Target, an SRPBCC family protein from Chloroflexota: MIKVESSVTIKAPVDTVFAFIDDPDNSPKWQSGVDSLEHDGSMQIGSQYTEVRKFMGREMRTTLEITHYEANKLWGAKTLSGPVPYQVMVTFEAVEGGTKMTTTVEAEPGGFFKLAEGAVRKQLESGLKEDNQTLKNMLEAQ

Starting minibinder, 76 residues: SVSAELRELLREFKEEFREEIDDYPDPDFERFLEAVFEEILEEAEDREDLLERLEVAFSFFGVDFEEVAERVLRRQ

In silico complex, binder last:
């Protein structure tokens, strides 16, 4: 079991941050590991989408289902298919100076990913931090 | 020692692995690979266990483990 958590404070209103994250077309713009995201435009509880990611040189296709959706507060999804079962939860909190966004990923690796669980955890932690910094830079430059 | 023997064996497999995947473009890739191989070495109980773990890793990256193992183990 891998559990990773990362937070970032962004100098922008909560509704601005949430709206950017909620738009699936934005995912590749700030998440360096996401090449594309296939969706039908519906983003509500029960909606499904497919991420096409590169992880350490390997293309990985993961289909997810939205499990939690509270505008400007909470966004969550779980895998339906893909190489690694996981769930992600993102919370948004208005704080002094902007928005605190917290991402939690819980994964149940098997095969190669279980073999290298420590290395995978460290890479996920680094990736989340880097993506959060990219998001912060993008939204604060607006 | 056994640990030193396993580390040397791993070093040879790492060299062969790198020859097979040298064109991977991700700058984080090398750091990840080193972490993976160090974890394999730390977790391996003996030579046979090390080889089994290496086979899983090679297979994930599409590298023919049997072919590499034939070359590396022949040098032993």
């Amino acid at each position: 079991m891998i559990k990773v958590e990362s937070s970032v404070t962004i100098k922008a209103p909560v509704d601005t941050v949430f709206a950017f994250i909620d738009d699936p077309d934005n995912s590749p713009k700030w998440q360096s590991g996401v090449d594309s995201l296939e969706h039908d435009g519906s983003m509500q509880i029960g909606s499904q989408y497919t991420e096409v990611r590169k992880f350490m040189g390997r293309e990985m296709r993961t289909t997810l289902e939205i499990t939690h959706y509270e505008a400007n507060k909470l966004w969550g999804a779980k895998t339906l298919s893909g190489p690694v079962p996981y769930q992600v939860m993102v919370t948004f909190e208005a704080v002094e100076g902007g928005t605190k966004m917290t991402t939690t990923v819980e994964a149940e690796p098997g095969g190669f990913f279980k073999l290298a669980e420590g290395a995978v955890r460290k890479q996920l932690e680094s990736g989340l931090k880097e993506d959060n910094q990219t998001l912060k830079n993008m939204l604060e430059a607006q | 020692s056994v640990s030193a023997e396993l580390r040397e064996l791993l070093r040879e497999f790492k060299e062969e692995f790198r020859e097979e995947i040298d064109d991977y473009p991700d700058p984080d890739f090398e750091r990840f690979l080193e972490a993976v191989f160090e974890e394999i070495l730390e977790e391996a109980e003996d030579r046979e266990d090390l080889l089994e773990r290496l086979e899983v890793a090679f297979s994930f990256f599409g590298v023919d483990f049997e072919e590499v193992a034939e070359r590396v183990l022949r040098r032993q």

The site on the target centers on a largely hydrophobic helical stretch that includes Phe112, Phe113, Leu115, Ala119 and Val120. Beside it lies a strand-and-loop segment from Phe55 to Arg58. The binder faces this surface mainly with helices 2 and 3. All structures and binding outcomes here come from evaluating computer models, not from measurement.

## Round 1: Glu39 and Phe61

The binder's Glu39, in helix 2, rests on target Ala116 and hydrogen-bonds to the backbone of Gly118 and Ala119. Its Phe61, in helix 3, lies against target Phe112 and makes a backbone hydrogen bond with Arg58. What does E39Y/F61Q do?

Predicted affinity is far lower, and the model cannot place the binder reliably. Losing either the carboxylate or the ring at 61 could be responsible.

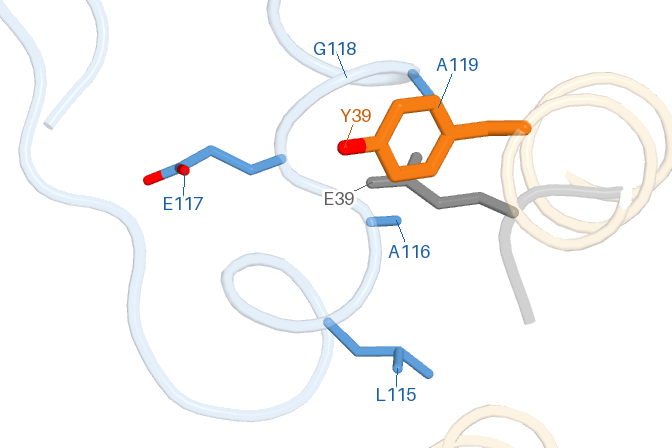
E39Y beside target Leu115 to Ala119, with the old side chain gray, the new one orange and target residues blue. Only one of the repeated predictions is pictured each time, with dashes for its possible hydrogen bonds; the text counts only contacts that most of the models share.

## Round 2: Val56 and Phe61

Binder Val56, in helix 3, touches target Phe112 and Leu115, and Phe61 shares Phe112. How does V56F/F61D compare with the start?

It has much lower predicted affinity and no dependable pose. A ring at 56 may crowd the interface, while aspartate would put a charge against a hydrophobic surface.

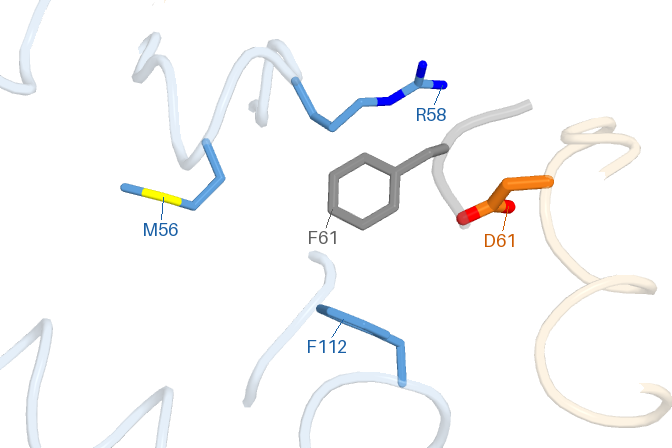
F61D, overlaid on the earlier pose, with target Met56, Arg58 and Phe112.

## Round 3: Glu39 and Phe61 again

E39A/F61H revisits the binder's contacts with the target backbone near Gly118 and with Phe112. What follows?

Predicted affinity falls sharply, leaving the placement uncertain. Alanine has no side-chain hydrogen bonds to offer, and histidine, though aromatic, is smaller and more polar than phenylalanine. Either could matter.

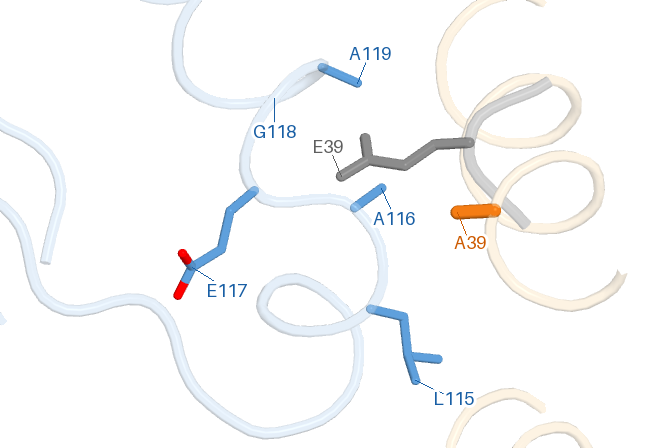
E39A with target Leu115 to Ala119.

## Round 4: Ala35 and Gly62

Binder Ala35, in helix 2, grazes target Ala119, and Gly62, in a loop, just brushes target Arg58. What is the effect of A35M/G62W?

Predicted affinity is lower, and no convincing pose emerges. Methionine may be ill suited to a spot near target Lys122, or the loop may need glycine's flexibility.

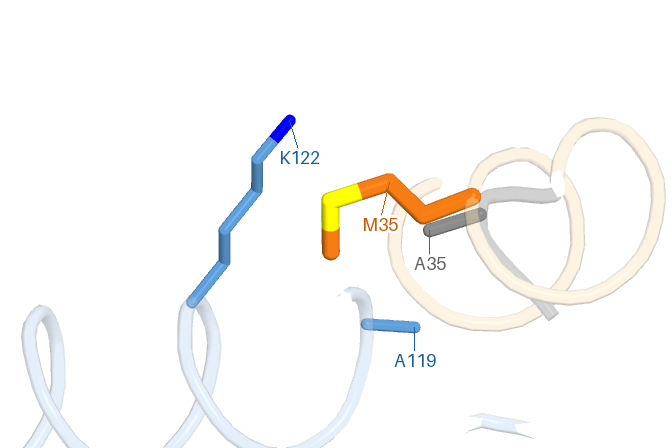
A35M with target Ala119 and Lys122.

## Round 5: Asp26 and Arg53

The binder's loop residue Asp26 scarcely meets target Met56, while Arg53, in helix 3, leans on target Leu115. Where does D26L/R53Y land?

Its predicted affinity is far below the start's, with the binding position unresolved. Aspartate often stabilizes the beginning of a helix, and tyrosine may fit Leu115 less well than a flexible arginine, but these modest contacts don't explain so large a loss.

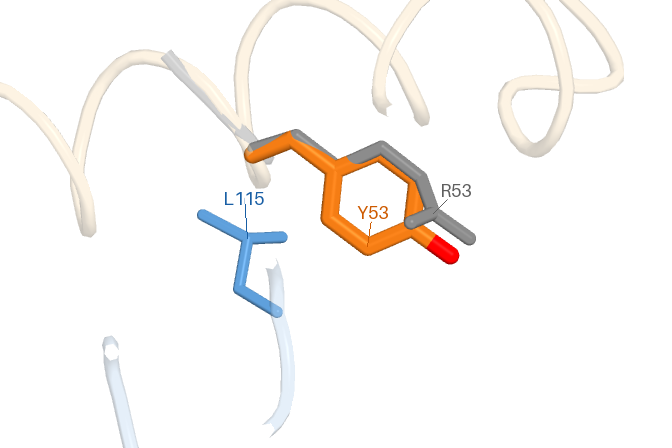
R53Y, overlaid on the earlier pose, with target Leu115.

## Round 6: Asp26 and Phe60

Binder Phe60, in helix 3, nestles against target Arg58, Phe112 and Phe113, with a backbone hydrogen bond to Arg58. Asp26 has only its light touch on target Met56. What comes of D26H/F60L?

The result is much lower predicted affinity, without a trustworthy pose. Leucine is hydrophobic but lacks the flat face that probably suits aromatic and arginine neighbors. The loop change may also contribute.

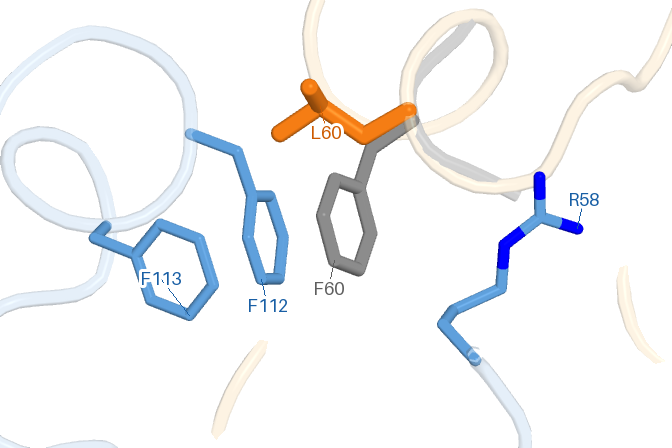
F60L, overlaid on the earlier pose, with target Arg58, Phe112 and Phe113.

## Round 7: Phe29 and Phe60

F29Y/F60G adds a hydroxyl to the helix 2 ring touching target Met56 and removes the side chain facing target Phe112 and Phe113. How does it fare?

Predicted affinity drops steeply, and the model settles on no clear arrangement. Glycine is the likelier cause, since it would leave a gap and tends to destabilize helices, though Tyr29 is not tested alone.

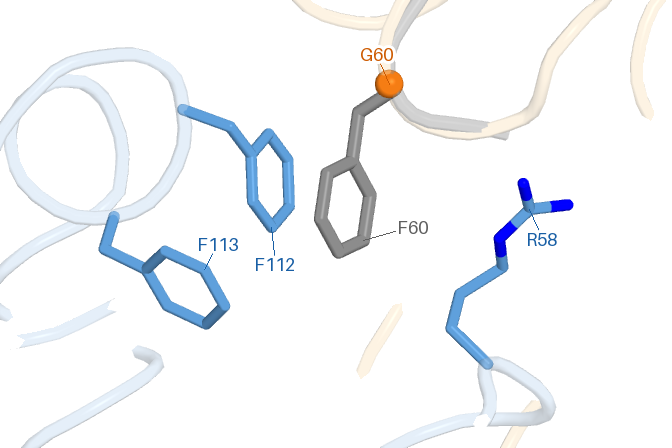
F60G, overlaid on the earlier pose, with target Arg58, Phe112 and Phe113.

## Round 8: Glu39 and Phe60

Binder Glu39 reaches the target backbone at Gly118 and Ala119, and Phe60 meets target Arg58, Phe112 and Phe113. What happens with E39T/F60V?

Predicted affinity is far lower, and the docking is unreliable. Both new side chains are short and branch near the backbone, so they probably reach less far and suit a helix less well.

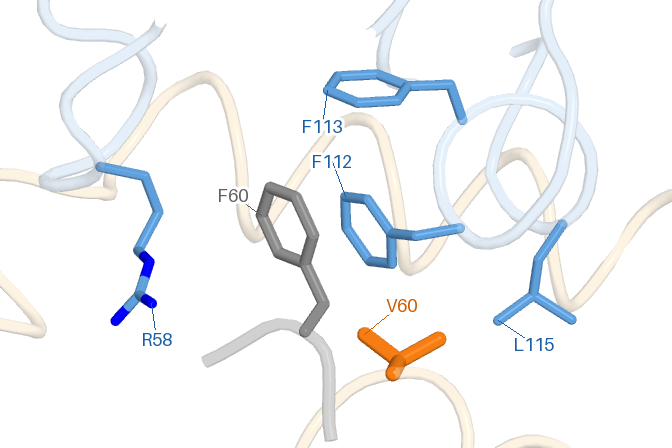
F60V, overlaid on the earlier pose, with target Arg58, Phe112, Phe113 and Leu115.

## Round 9: Glu39 and Val56

E39I/V56F replaces the glutamate beside target Ala116 and enlarges the valine against target Phe112 and Leu115. Which way does the prediction move?

It moves to much lower affinity, with no secure pose. Isoleucine cannot accept the backbone hydrogen bonds, and binder Phe56 may be too bulky. The starting design is still the current lead.

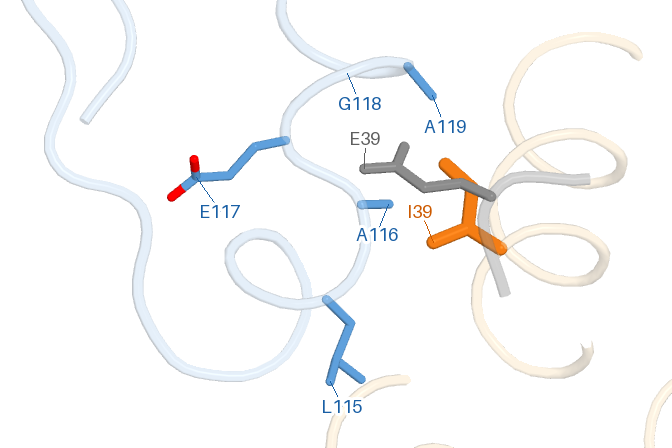
E39I with target Leu115 to Ala119.

## Round 10: Glu43 and Glu67

Neither the binder's Glu43, in helix 2, nor its Glu67, in helix 4, keeps steady contact with the target. What does E43K/E67R do?

Predicted affinity is higher, and both changes carry forward. Lys43 only skims target Leu115 and Arg67 has no lasting partner, so contacts don't explain the gain. Reducing the binder's strong negative charge may help.

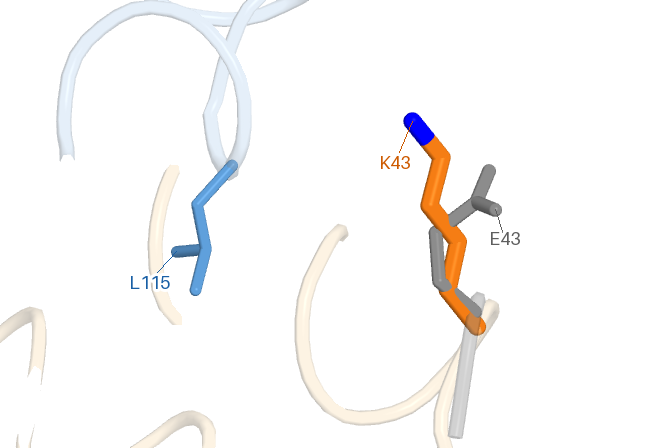
E43K with target Leu115.

## Round 11: Asp28 and Phe60

Binder Asp28, in helix 2, sits near the like-charged target Glu130. In the current lead, Phe60 touches target Phe55 as well as Arg58, Phe112 and Phe113. How does D28R/F60K compare?

Its predicted affinity is far lower and its pose undetermined. Arginine should complement Glu130, but lysine would bring positive charge among phenylalanines and next to Arg58, plausibly outweighing any benefit.

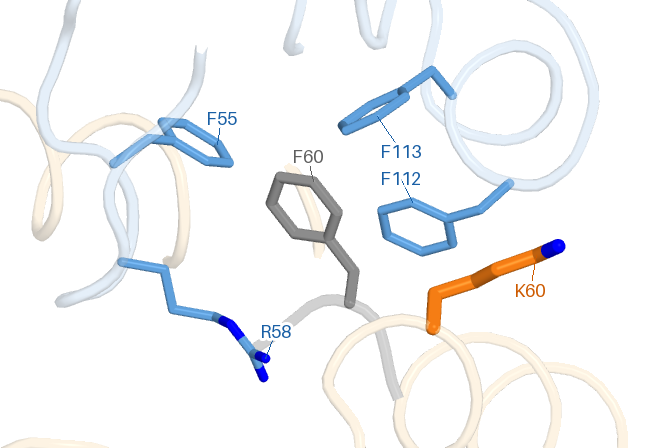
F60K with target Phe55, Arg58, Phe112 and Phe113.

## Round 12: Asp28 and Phe61

D28K/F61Y reverses the charge facing target Glu130 and adds a hydroxyl to the ring on target Phe112. What is the outcome?

With higher predicted affinity, this variant becomes the current lead. Lys28 forms a salt bridge with Glu130, turning repulsion into attraction. Tyr61 keeps the contact with Phe112, lies against target Arg58 and hydrogen-bonds to the backbone of target Met56. Both changes plausibly help, but their shares cannot be separated.

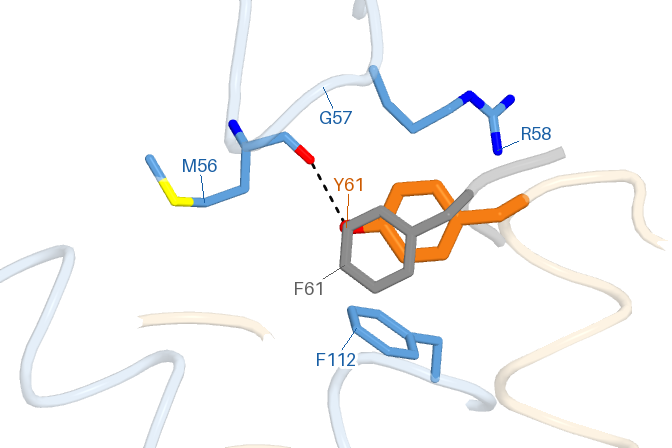
F61Y with target Met56, Gly57, Arg58 and Phe112.

## Round 13: Glu39 and Phe60 again

Binder Glu39 now hydrogen-bonds to the target backbone at Glu117, Gly118 and Ala119, while Phe60 still meets target Arg58, Phe112 and Phe113. What does E39M/F60V give?

It gives much lower predicted affinity and no reliable placement. Methionine has roughly glutamate's length without its carboxylate, hinting that reach is not enough, although Val60 alone might account for the loss.

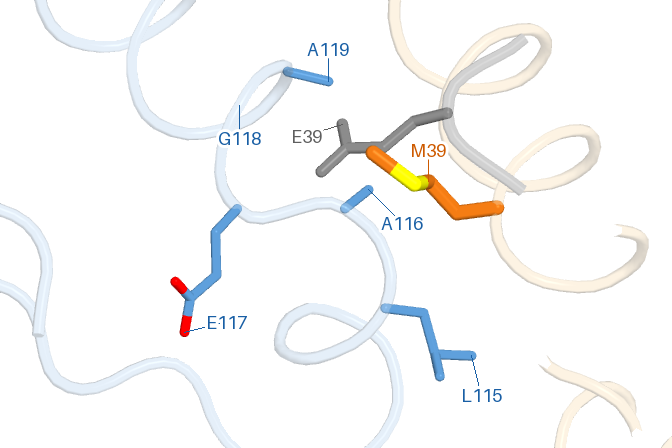
E39M with target Leu115 to Ala119.

## Round 14: Leu10 and Ala35

Binder Leu10, in helix 1, has no steady target contact, and Ala35 makes only glancing contact with target Ala119. How does L10V/A35D fare?

Predicted affinity comes out higher, and both changes join the current lead. Asp35 presses on Ala119 and forms a salt bridge with target Lys122. Since Val10 stays off the interface, this charge pair is the likelier reason, though it is not isolated.

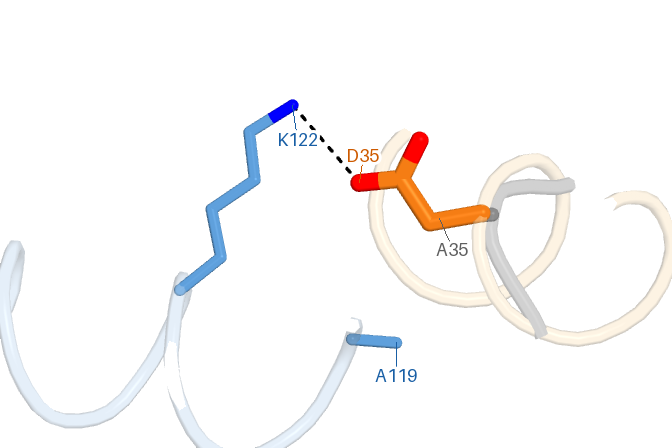
A35D with target Ala119 and Lys122.

## Round 15: Asp35 and Tyr61

Binder Asp35 engages target Ala119 and Lys122, and Tyr61 engages target Met56, Arg58 and Phe112. What follows from D35F/Y61N?

Predicted affinity is far below the current lead's, and the pose becomes uncertain. Phenylalanine cannot form the salt bridge, and asparagine is probably too small and polar to cover Phe112.

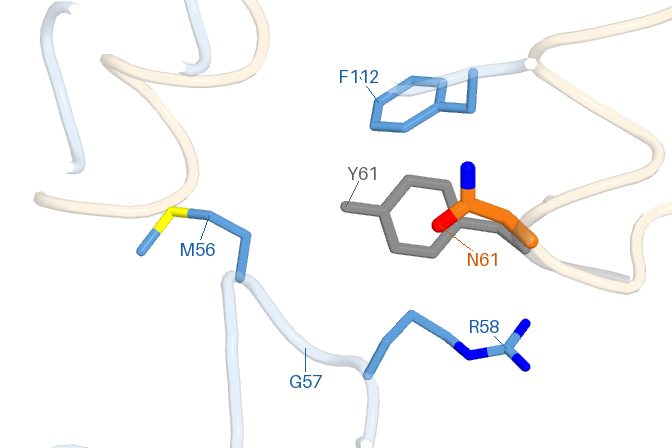
Y61N, overlaid on the earlier pose, with target Met56, Gly57, Arg58 and Phe112.

## Round 16: Phe32 and Phe60

Binder Phe32, in helix 2, spans target Phe55, Met56, Phe112, Ala119 and Val120. Phe60 adjoins target Arg58, Phe112 and Phe113. What does F32I/F60M do?

Predicted affinity is much lower. Met60 retains the old partners, but Ile32 touches only target Met56 and Gln123. Binder Phe29 picks up target Gly57, while Asp35 slips off Ala119. The lost packing at 32 looks the likelier cause, though methionine may also fit less snugly.

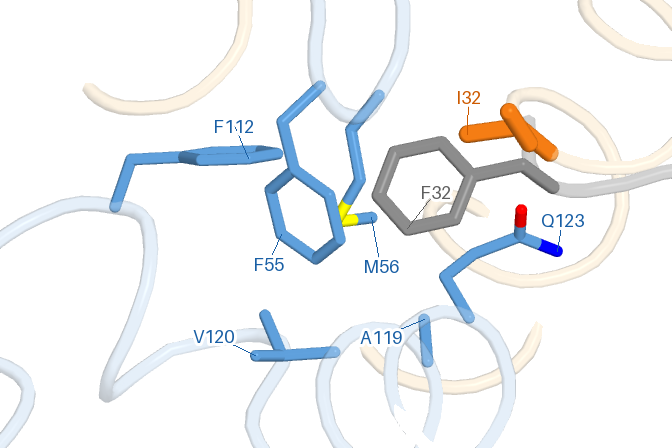
F32I with target Phe55, Met56, Phe112, Ala119, Val120 and Gln123.

## What the target wants

The best design comes from round 14 and carries L10V/D28K/A35D/E43K/F61Y/E67R. Its predicted affinity is far higher than the start's, and its interface is modelled with confidence.

Final sequence: SVSAELRELVREFKEEFREEIDDYPDPKFERFLEDVFEEILEKAEDREDLLERLEVAFSFYGVDFERVAERVLRRQ

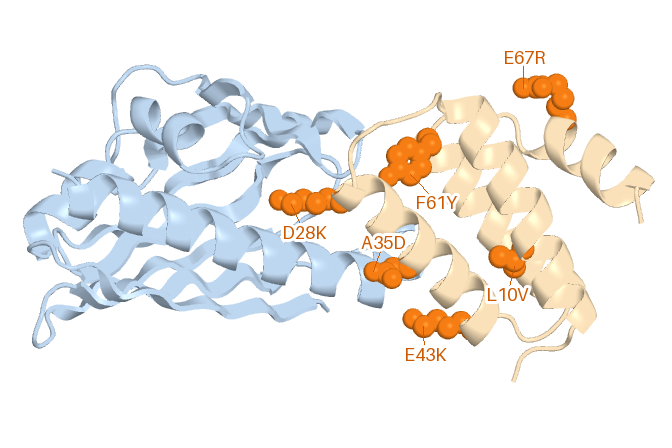
The final complex, with the target pale blue, the binder pale orange and side chains that differ from the start as orange spheres.

Because changes come in pairs, preferences at single positions are inferences. The predictions favor large aromatic rings around target Phe112: the binder's Phe32, Phe60 and Tyr61, the last also bonding to the target backbone. Binder Val36, Val56 and Ala57 fill in around Phe112 with compact hydrophobic side chains. Ile40 and Arg53 cover target Leu115, and Phe29 covers target Met56.

Around this core, the predictions favor matched polar groups. Binder Glu39 accepts hydrogen bonds from the target backbone at Glu117 to Ala119, Lys28 pairs with target Glu130, and Asp35 pairs with target Lys122. A less negative binder surface may also help.

They argue against giving up the six-membered rings at binder positions 32, 60 and 61, removing the carboxylate at 39, putting bulky hydrophobic residues at 35 or 56, and leaving an acidic side chain opposite target Glu130.